# Design review: a minibinder against an aldehyde dehydrogenase domain-containing protein

The starting design is a 67-residue minibinder that lays four strands and their flanking loops against an aldehyde dehydrogenase domain-containing protein.

Target sequence: MTAVANDLKTGRELVDETLFGSITNLVVIHDGESKARAELIADQAIAFVATVATATVPMMPSDDVAKGYHAFILHTKAYAEFCDRHAGRFLHHNPAPAPVEGGRPLERVTATAHAMKAASFRVFDDLWMVDGTNAAQCDSDDGRDD

Starting binder sequence: SNYDNMKVEEYEFDIELDGKTYHVIVLVIEYSEDDIEVNVLVTDKDDYTVGWYSGDGDEKEITVEIQ

Here is the predicted structure of the unmutated complex.
Amino acid sequence: MTAVANDLKTGRELVDETLFGSITNLVVIHDGESKARAELIADQAIAFVATVATATVPMMPSDDVAKGYHAFILHTKAYAEFCDRHAGRFLHHNPAPAPVEGGRPLERVTATAHAMKAASFRVFDDLWMVDGTNAAQCDSDDGRDD
Amino acid sequence: SNYDNMKVEEYEFDIELDGKTYHVIVLVIEYSEDDIEVNVLVTDKDDYTVGWYSGDGDEKEITVEIQ
């Protein structure tokens, strides 16, 4: 293995820069984040969706990453095309996670960040902090009929 | 950056179809005077995504298929 530690993927590289900028701006507008932090949120949200594409169980974004996830979904054509390219199907937002399924919210957020790392994505730990209440009230699409 | 000049309008409303309530979000993004994107997201009462649309805003009427 080469010594290059920076071979990690980013979510940002998976979309064109116009879309990335639009998602970032929506996070700024909707959530009042600084532009620099909103760019990290958008990156992590795109990486999160790409990781969900190969998942068989619902994944839970952190509260911070959920800001980008919701902003990405609102770009409906780009999101649908991204989902088709990465999963072959539309990945639905599940806003009401089962309270006990898949573990406690903090454990699920931690497991999600680990899955993103296992998929070789760069993960910004500040956006995934698990020792507080940084757990979103939503899940990724699980494929079940609810 | 060019992103600071983006103008966004958002509209939210509910519709009823066949006795079911759906939530509709319309996002109008103006990247520039000549670059407008209209996005529509339709969710059911549990906020599960059941339909979507995207276009350039030239249409008088928008049709969204519910899946």

All structures and binding outcomes here are computer predictions, and none has been measured.

At one side of the site, the binder's N-terminal loop rests Tyr3 and Met6 on the target's helices, while Glu10 in its first strand hydrogen-bonds to target His30. In the middle, binder Ile25, Leu27 and Leu41 gather around target Leu74. At the other side, the binder's third and fourth strands meet target Thr76, and the loop between them reaches target Phe90 and His92. Each design below is made from, and compared with, the best one so far, called the working design.

## The fourth strand and the loops

The first design changes binder tyrosine 53 to aspartate, at a fourth-strand position whose backbone hydrogen-bonds to target Thr76. Predicted affinity increases greatly, and this becomes the working design. Asp53 keeps the backbone bond, and the gains appear in the third strand: binder Val40 bonds through its backbone to target Thr76, binder Asn39 bonds to the backbone of target Lys77, and binder Glu37 rests against that lysine. The sheet may be seated better, though the contacts do not show how aspartate brings this about.

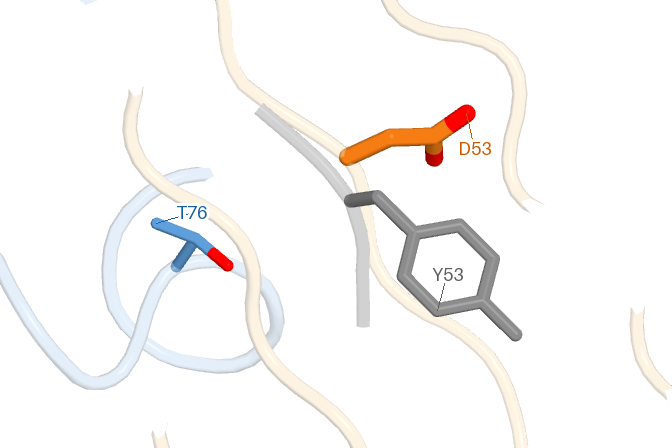
Tyrosine 53 to aspartate beside target Thr76, with the old side chain in gray, the new one in orange and the target in blue. Only one of the repeated predictions is pictured each time, with dashes for its possible hydrogen bonds; the discussion ignores those that don't recur across predictions.

Next, binder tyrosine 3 to phenylalanine is paired with tyrosine 31 to glutamate. Tyr3 lies against target Gly21 and Lys35 and hydrogen-bonds to target Glu39, while Tyr31, in the second strand, touches target Thr18. Predicted binding is essentially unchanged, and the working design stays. Both replacements keep their packing partners, but phenylalanine has no hydroxyl to offer Glu39. That bond seems dispensable, unless the second mutation offsets its loss.

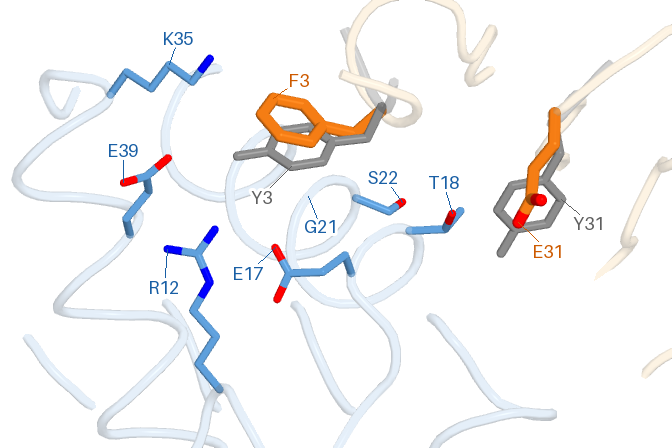
Tyrosine 3 to phenylalanine and tyrosine 31 to glutamate, with target residues including Thr18, Gly21, Lys35 and Glu39.

Binder aspartate 53 to tryptophan comes with serine 54 to aspartate. Asp53 holds the backbone bond to target Thr76, and Ser54, just beyond the strand, leans on target Lys77. The pair is predicted to improve binding, and both mutations are carried forward. Trp53 retains the bond, Asp54 only grazes target Thr76, Lys77 and Ala80, and binder Glu37 loses its packing against Lys77. A negative charge near that lysine could help, but the contacts do not explain the gain, and neither mutation can be credited alone.

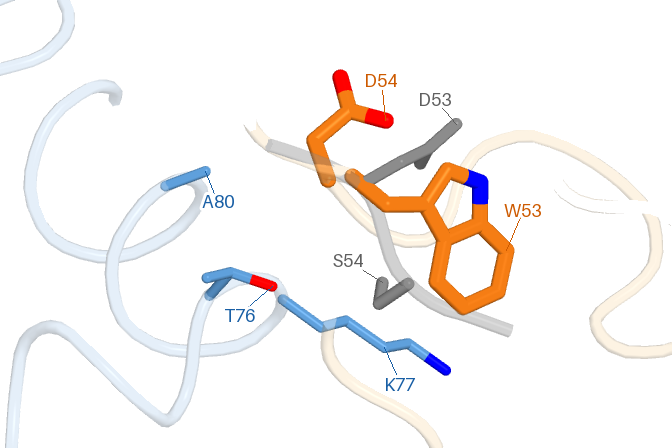
Aspartate 53 to tryptophan and serine 54 to aspartate near target Thr76, Lys77 and Ala80, with the old binder overlaid on the new pose.

In the loop before the fourth strand, binder aspartate 46 to leucine replaces a residue that only brushes target Pro95. Predicted affinity decreases sharply, and the mutation is dropped. The variant cannot be placed reliably on the target. With so little direct contact to lose, the cause may lie within the binder: aspartate often stabilizes turns by bonding to nearby backbone amides, which leucine cannot do.

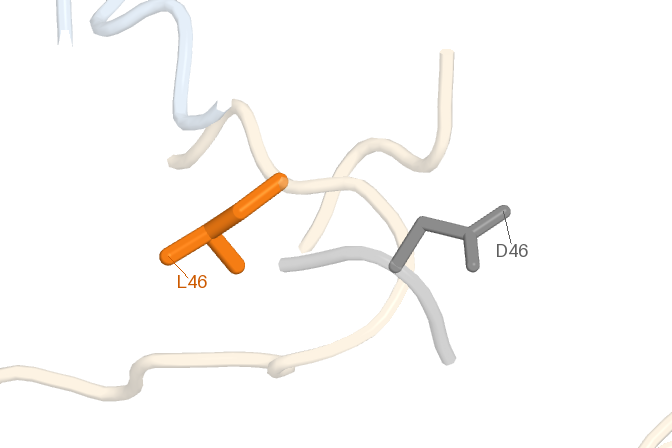
Aspartate 46 to leucine, overlaid on the earlier design's pose, with no target residue near enough to draw.

Another design combines binder tyrosine 3 to serine with glutamate 10 to threonine. Tyr3 now touches target Gly21, Thr24 and Lys35, and Glu10 hydrogen-bonds to target His30. Predicted affinity holds about level, so neither is adopted. Ser3 makes no consistent contact, but Thr10 both bonds to and rests against His30, and binder Val8 settles onto target Asn25 and Leu26. Closer packing along the first strand may make up for the missing ring.

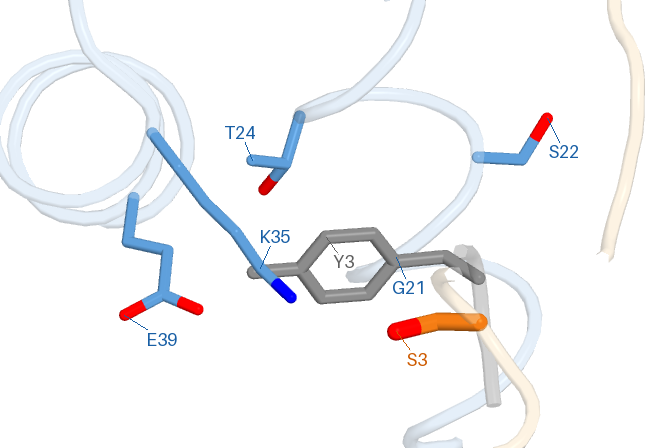
Tyrosine 3 to serine, with target Gly21, Ser22, Thr24, Lys35 and Glu39.

## The face of the sheet and its rim

Binder leucine 27 to tyrosine is tested with tyrosine 48 to phenylalanine. Leu27, in the second strand, sits among target Leu26, Leu74 and His75, while the loop residue Tyr48 lies on target Pro95. Together they are predicted to impair binding severely, and both are discarded. No dependable bound arrangement emerges. A rigid ring with a polar tip may fit poorly between the target's leucines, although the hydroxyl lost at position 48 could also matter.

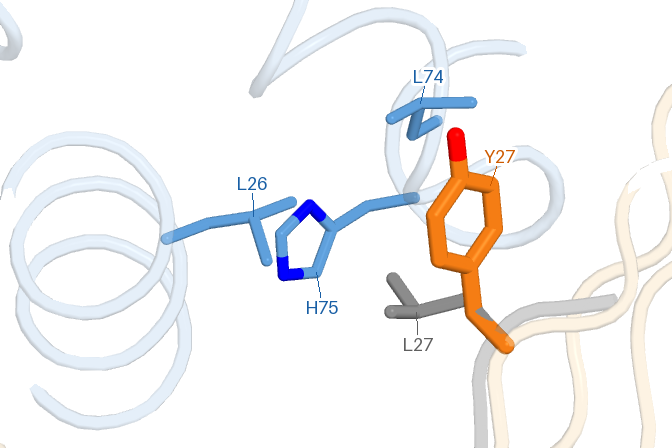
Leucine 27 to tyrosine, overlaid on the earlier design's pose, with target Leu26, Leu74 and His75.

Binder tryptophan 52 to valine alters a fourth-strand residue that spans target Thr76, Phe90 and His92. The result is a large decrease in predicted affinity, and the tryptophan stays. Valine still touches Thr76 and Phe90 but no longer reaches His92, and across the interface binder Tyr3 leaves target Thr24. The broad indole ring probably covers this partly aromatic patch in a way that a small hydrophobic side chain cannot.

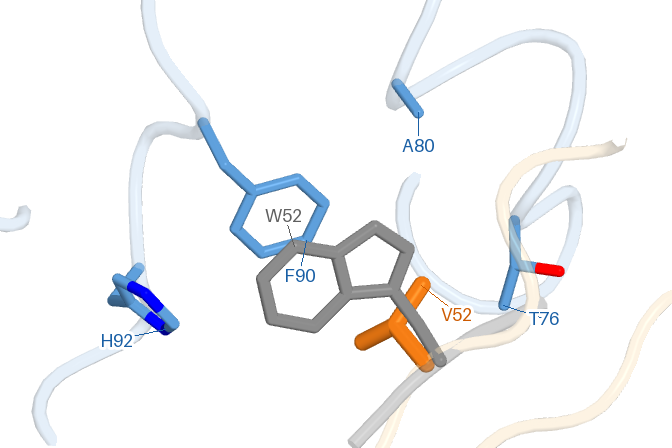
Tryptophan 52 to valine, with target Thr76, Ala80, Phe90 and His92.

At the rim, binder aspartate 4 to glutamate lengthens a loop residue that forms a salt bridge with target Lys35. There is no appreciable change in predicted binding, and Asp4 remains. Glu4 makes only glancing contact with the lysine, while binder Thr49 gains packing against target Phe90. The salt bridge may be worth little, as is common where water competes for both charges.

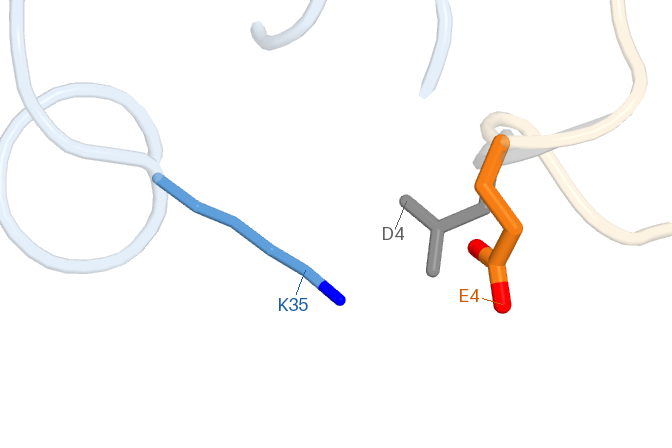
Aspartate 4 to glutamate, with target Lys35.

The next design joins binder leucine 27 to methionine with threonine 49 to glutamine. Leu27 contacts target Leu26, Leu74 and His75, whereas Thr49 only skims target Phe90 and His92 from its loop. Predicted affinity decreases steeply, leaving the working design as it is. The variant's placement is too uncertain to read contacts from. Flexible methionine may fail to reproduce leucine's branched shape, or glutamine may disturb the loop; the two effects cannot be separated.

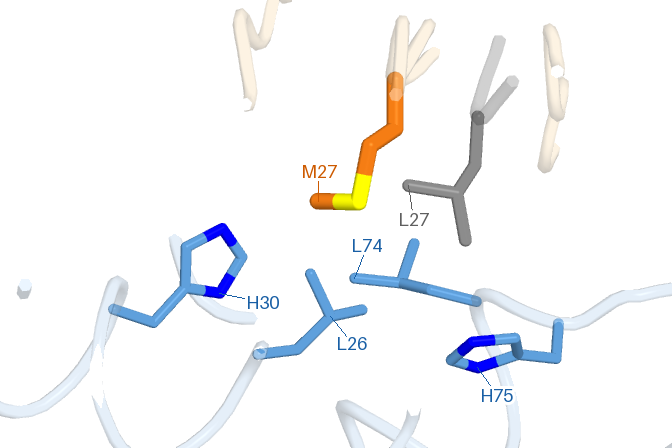
Leucine 27 to methionine, with target Leu26, His30, Leu74 and His75.

## The strands around target Thr76 and Leu74

Binder glutamate 37 to histidine accompanies tryptophan 53 to methionine. Glu37, in the third strand, lightly touches target His75, and Trp53 makes the backbone bond to target Thr76. This combination is predicted to impair binding greatly and is set aside. Met53 keeps its bond, but His37 finds no stable partner. The bonds from binder Asn39 to target Lys77 and binder Val40 to target Thr76 disappear, as does the contact of binder Leu27 with target His75. New packing by binder Met6, Trp52 and Asp54 does not compensate, which suggests a less favorable seating that either mutation could cause.

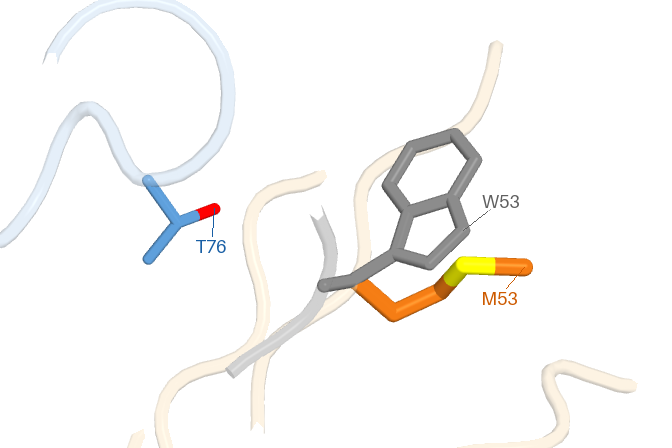
Tryptophan 53 to methionine, with target Thr76.

Binder valine 40 to threonine exchanges a methyl for a hydroxyl on a third-strand residue whose backbone bonds to target Thr76. A large decrease in predicted affinity follows, and valine is retained. The backbone bond survives and binder Asp54 gains contact with target Lys77, but binder Asn39 loses its packing against target Thr76, and binder Trp52 against target His92. Valine's side chain probably supports the binder's own fold, holding its neighbors where the target can meet them.

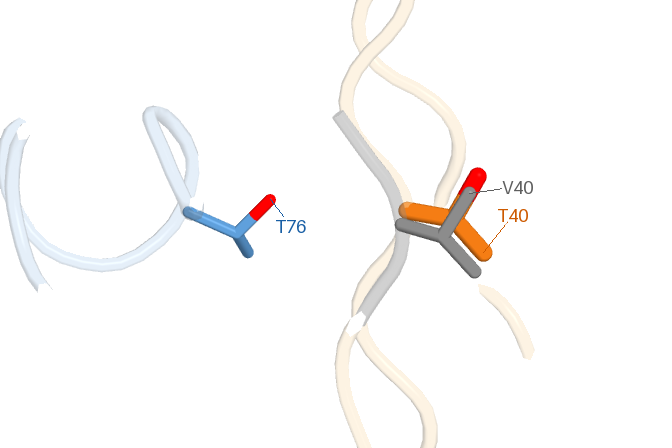
Valine 40 to threonine, with target Thr76.

Binder tryptophan 52 to alanine puts a methyl group in place of the ring that covers target Thr76, Phe90 and His92. The mutation is predicted to impair binding heavily and is not kept. Ala52 touches only Thr76. Binder Asn39 loses packing against that threonine, binder Val40 loses its bond to it, and binder Tyr3 leaves target Thr24, although binder Asp54 gains target Lys77. Taken with the valine result, this suggests that position 52 needs a large surface.

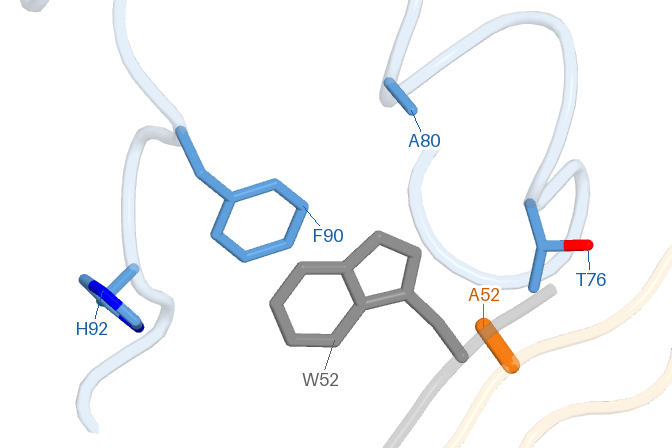
Tryptophan 52 to alanine, with target Thr76, Ala80, Phe90 and His92.

Binder leucine 27 to tryptophan, made alone, changes the residue lodged against target Leu26, Leu74 and His75. Predicted affinity decreases greatly, so Leu27 stays. The prediction finds no convincing way to dock this variant. Tryptophan is probably too bulky here, and a space fitted closely to leucine would also be consistent with the paired designs containing tyrosine and methionine.

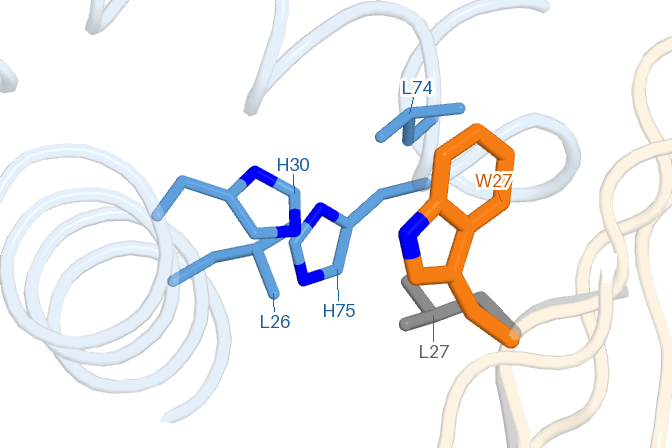
Leucine 27 to tryptophan, overlaid on the earlier design's pose, with target Leu26, His30, Leu74 and His75.

In the third strand, binder leucine 41 to lysine replaces a side chain nestled against target Ile73, Leu74 and Thr76. The change is predicted to impair binding severely, and leucine is retained. Again there is no trustworthy bound position. Lysine would bring a charge onto a largely nonpolar patch, where it would probably have to shed water without gaining an acidic partner.

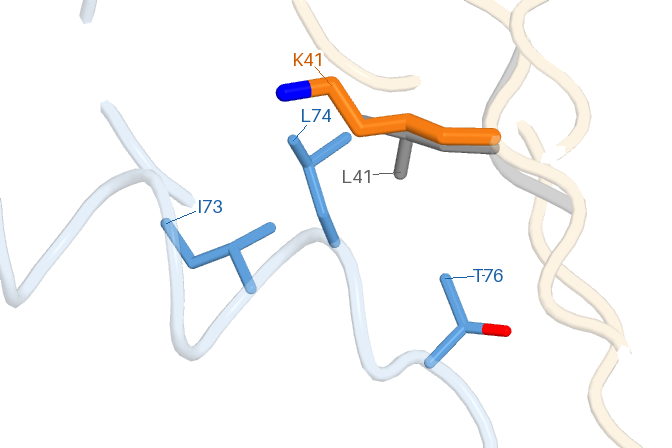
Leucine 41 to lysine, overlaid on the earlier design's pose, with target Ile73, Leu74 and Thr76.

## The two flanks of the interface

Binder aspartate 4 to glutamate returns, now with tryptophan 53 to tyrosine. Asp4 pairs with target Lys35, and the backbone of Trp53 bonds to target Thr76. Predicted affinity is about the same, and the working design stands. Both interactions persist, and binder Asp56 adds a salt bridge to target Lys77. Since Glu4 alone makes little difference, tyrosine appears to serve about as well as tryptophan here. Tyrosine is also the starting residue, so its effect may depend on its neighbors, including Asp54.

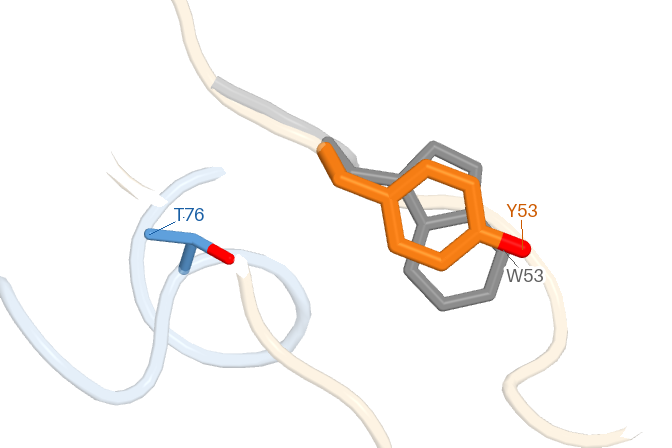
Tryptophan 53 to tyrosine, with target Thr76.

In the first strand, binder valine 8 to leucine extends a side chain that only just reaches target Asn25, Leu26 and Ile29. Predicted affinity increases, and the mutation joins the working design. Leu8 packs against Asn25 and Leu26. Binder Tyr3 trades its contact with target Thr24 for a backbone hydrogen bond to target Asn25, and binder Thr49 settles against target Phe90. The extra carbon likely closes a gap between the strand and the target's helix.

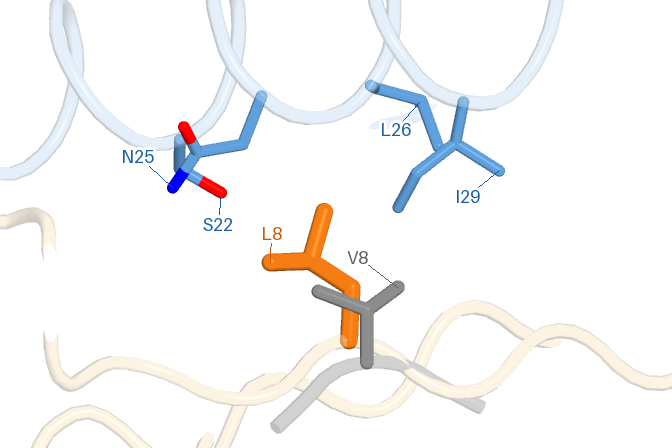
Valine 8 to leucine, with target Ser22, Asn25, Leu26 and Ile29.

## The interface as a whole

The best design overall carries valine 8 to leucine, tyrosine 53 to tryptophan and serine 54 to aspartate. Its predicted binding is far better than that of the start, and its interface is modelled with confidence.

Final binder sequence: SNYDNMKLEEYEFDIELDGKTYHVIVLVIEYSEDDIEVNVLVTDKDDYTVGWWDGDGDEKEITVEIQ

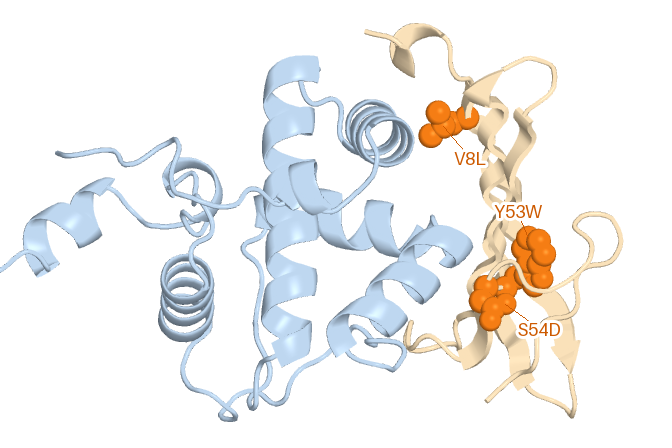
The whole final complex, with the target in pale blue, the binder in pale orange and the side chains that differ from the start as orange spheres.

The predictions favor a closely fitted hydrophobic center: binder Leu27 against target Leu26, Leu74 and His75, binder Leu41 against target Ile73, Leu74 and Thr76, and the broad ring of binder Trp52 across target Thr76, Phe90 and His92. At binder position 8, they prefer leucine's longer reach to valine's.

They also favor hydrogen bonds from binder Asn39 and the backbones of positions 40 and 53 to the target's Thr76 and Lys77 segment. Position 53 accepts tryptophan or tyrosine beside Asp54. Binder Val40 and Asp46 are worth preserving, probably for the binder's own shape, while positions 3, 4, 10 and 31 tolerate the replacements tried.

The changes to avoid, by these predictions, are added bulk at binder position 27, a positive charge at 41, a small side chain at 52, threonine at 40 and leucine at 46.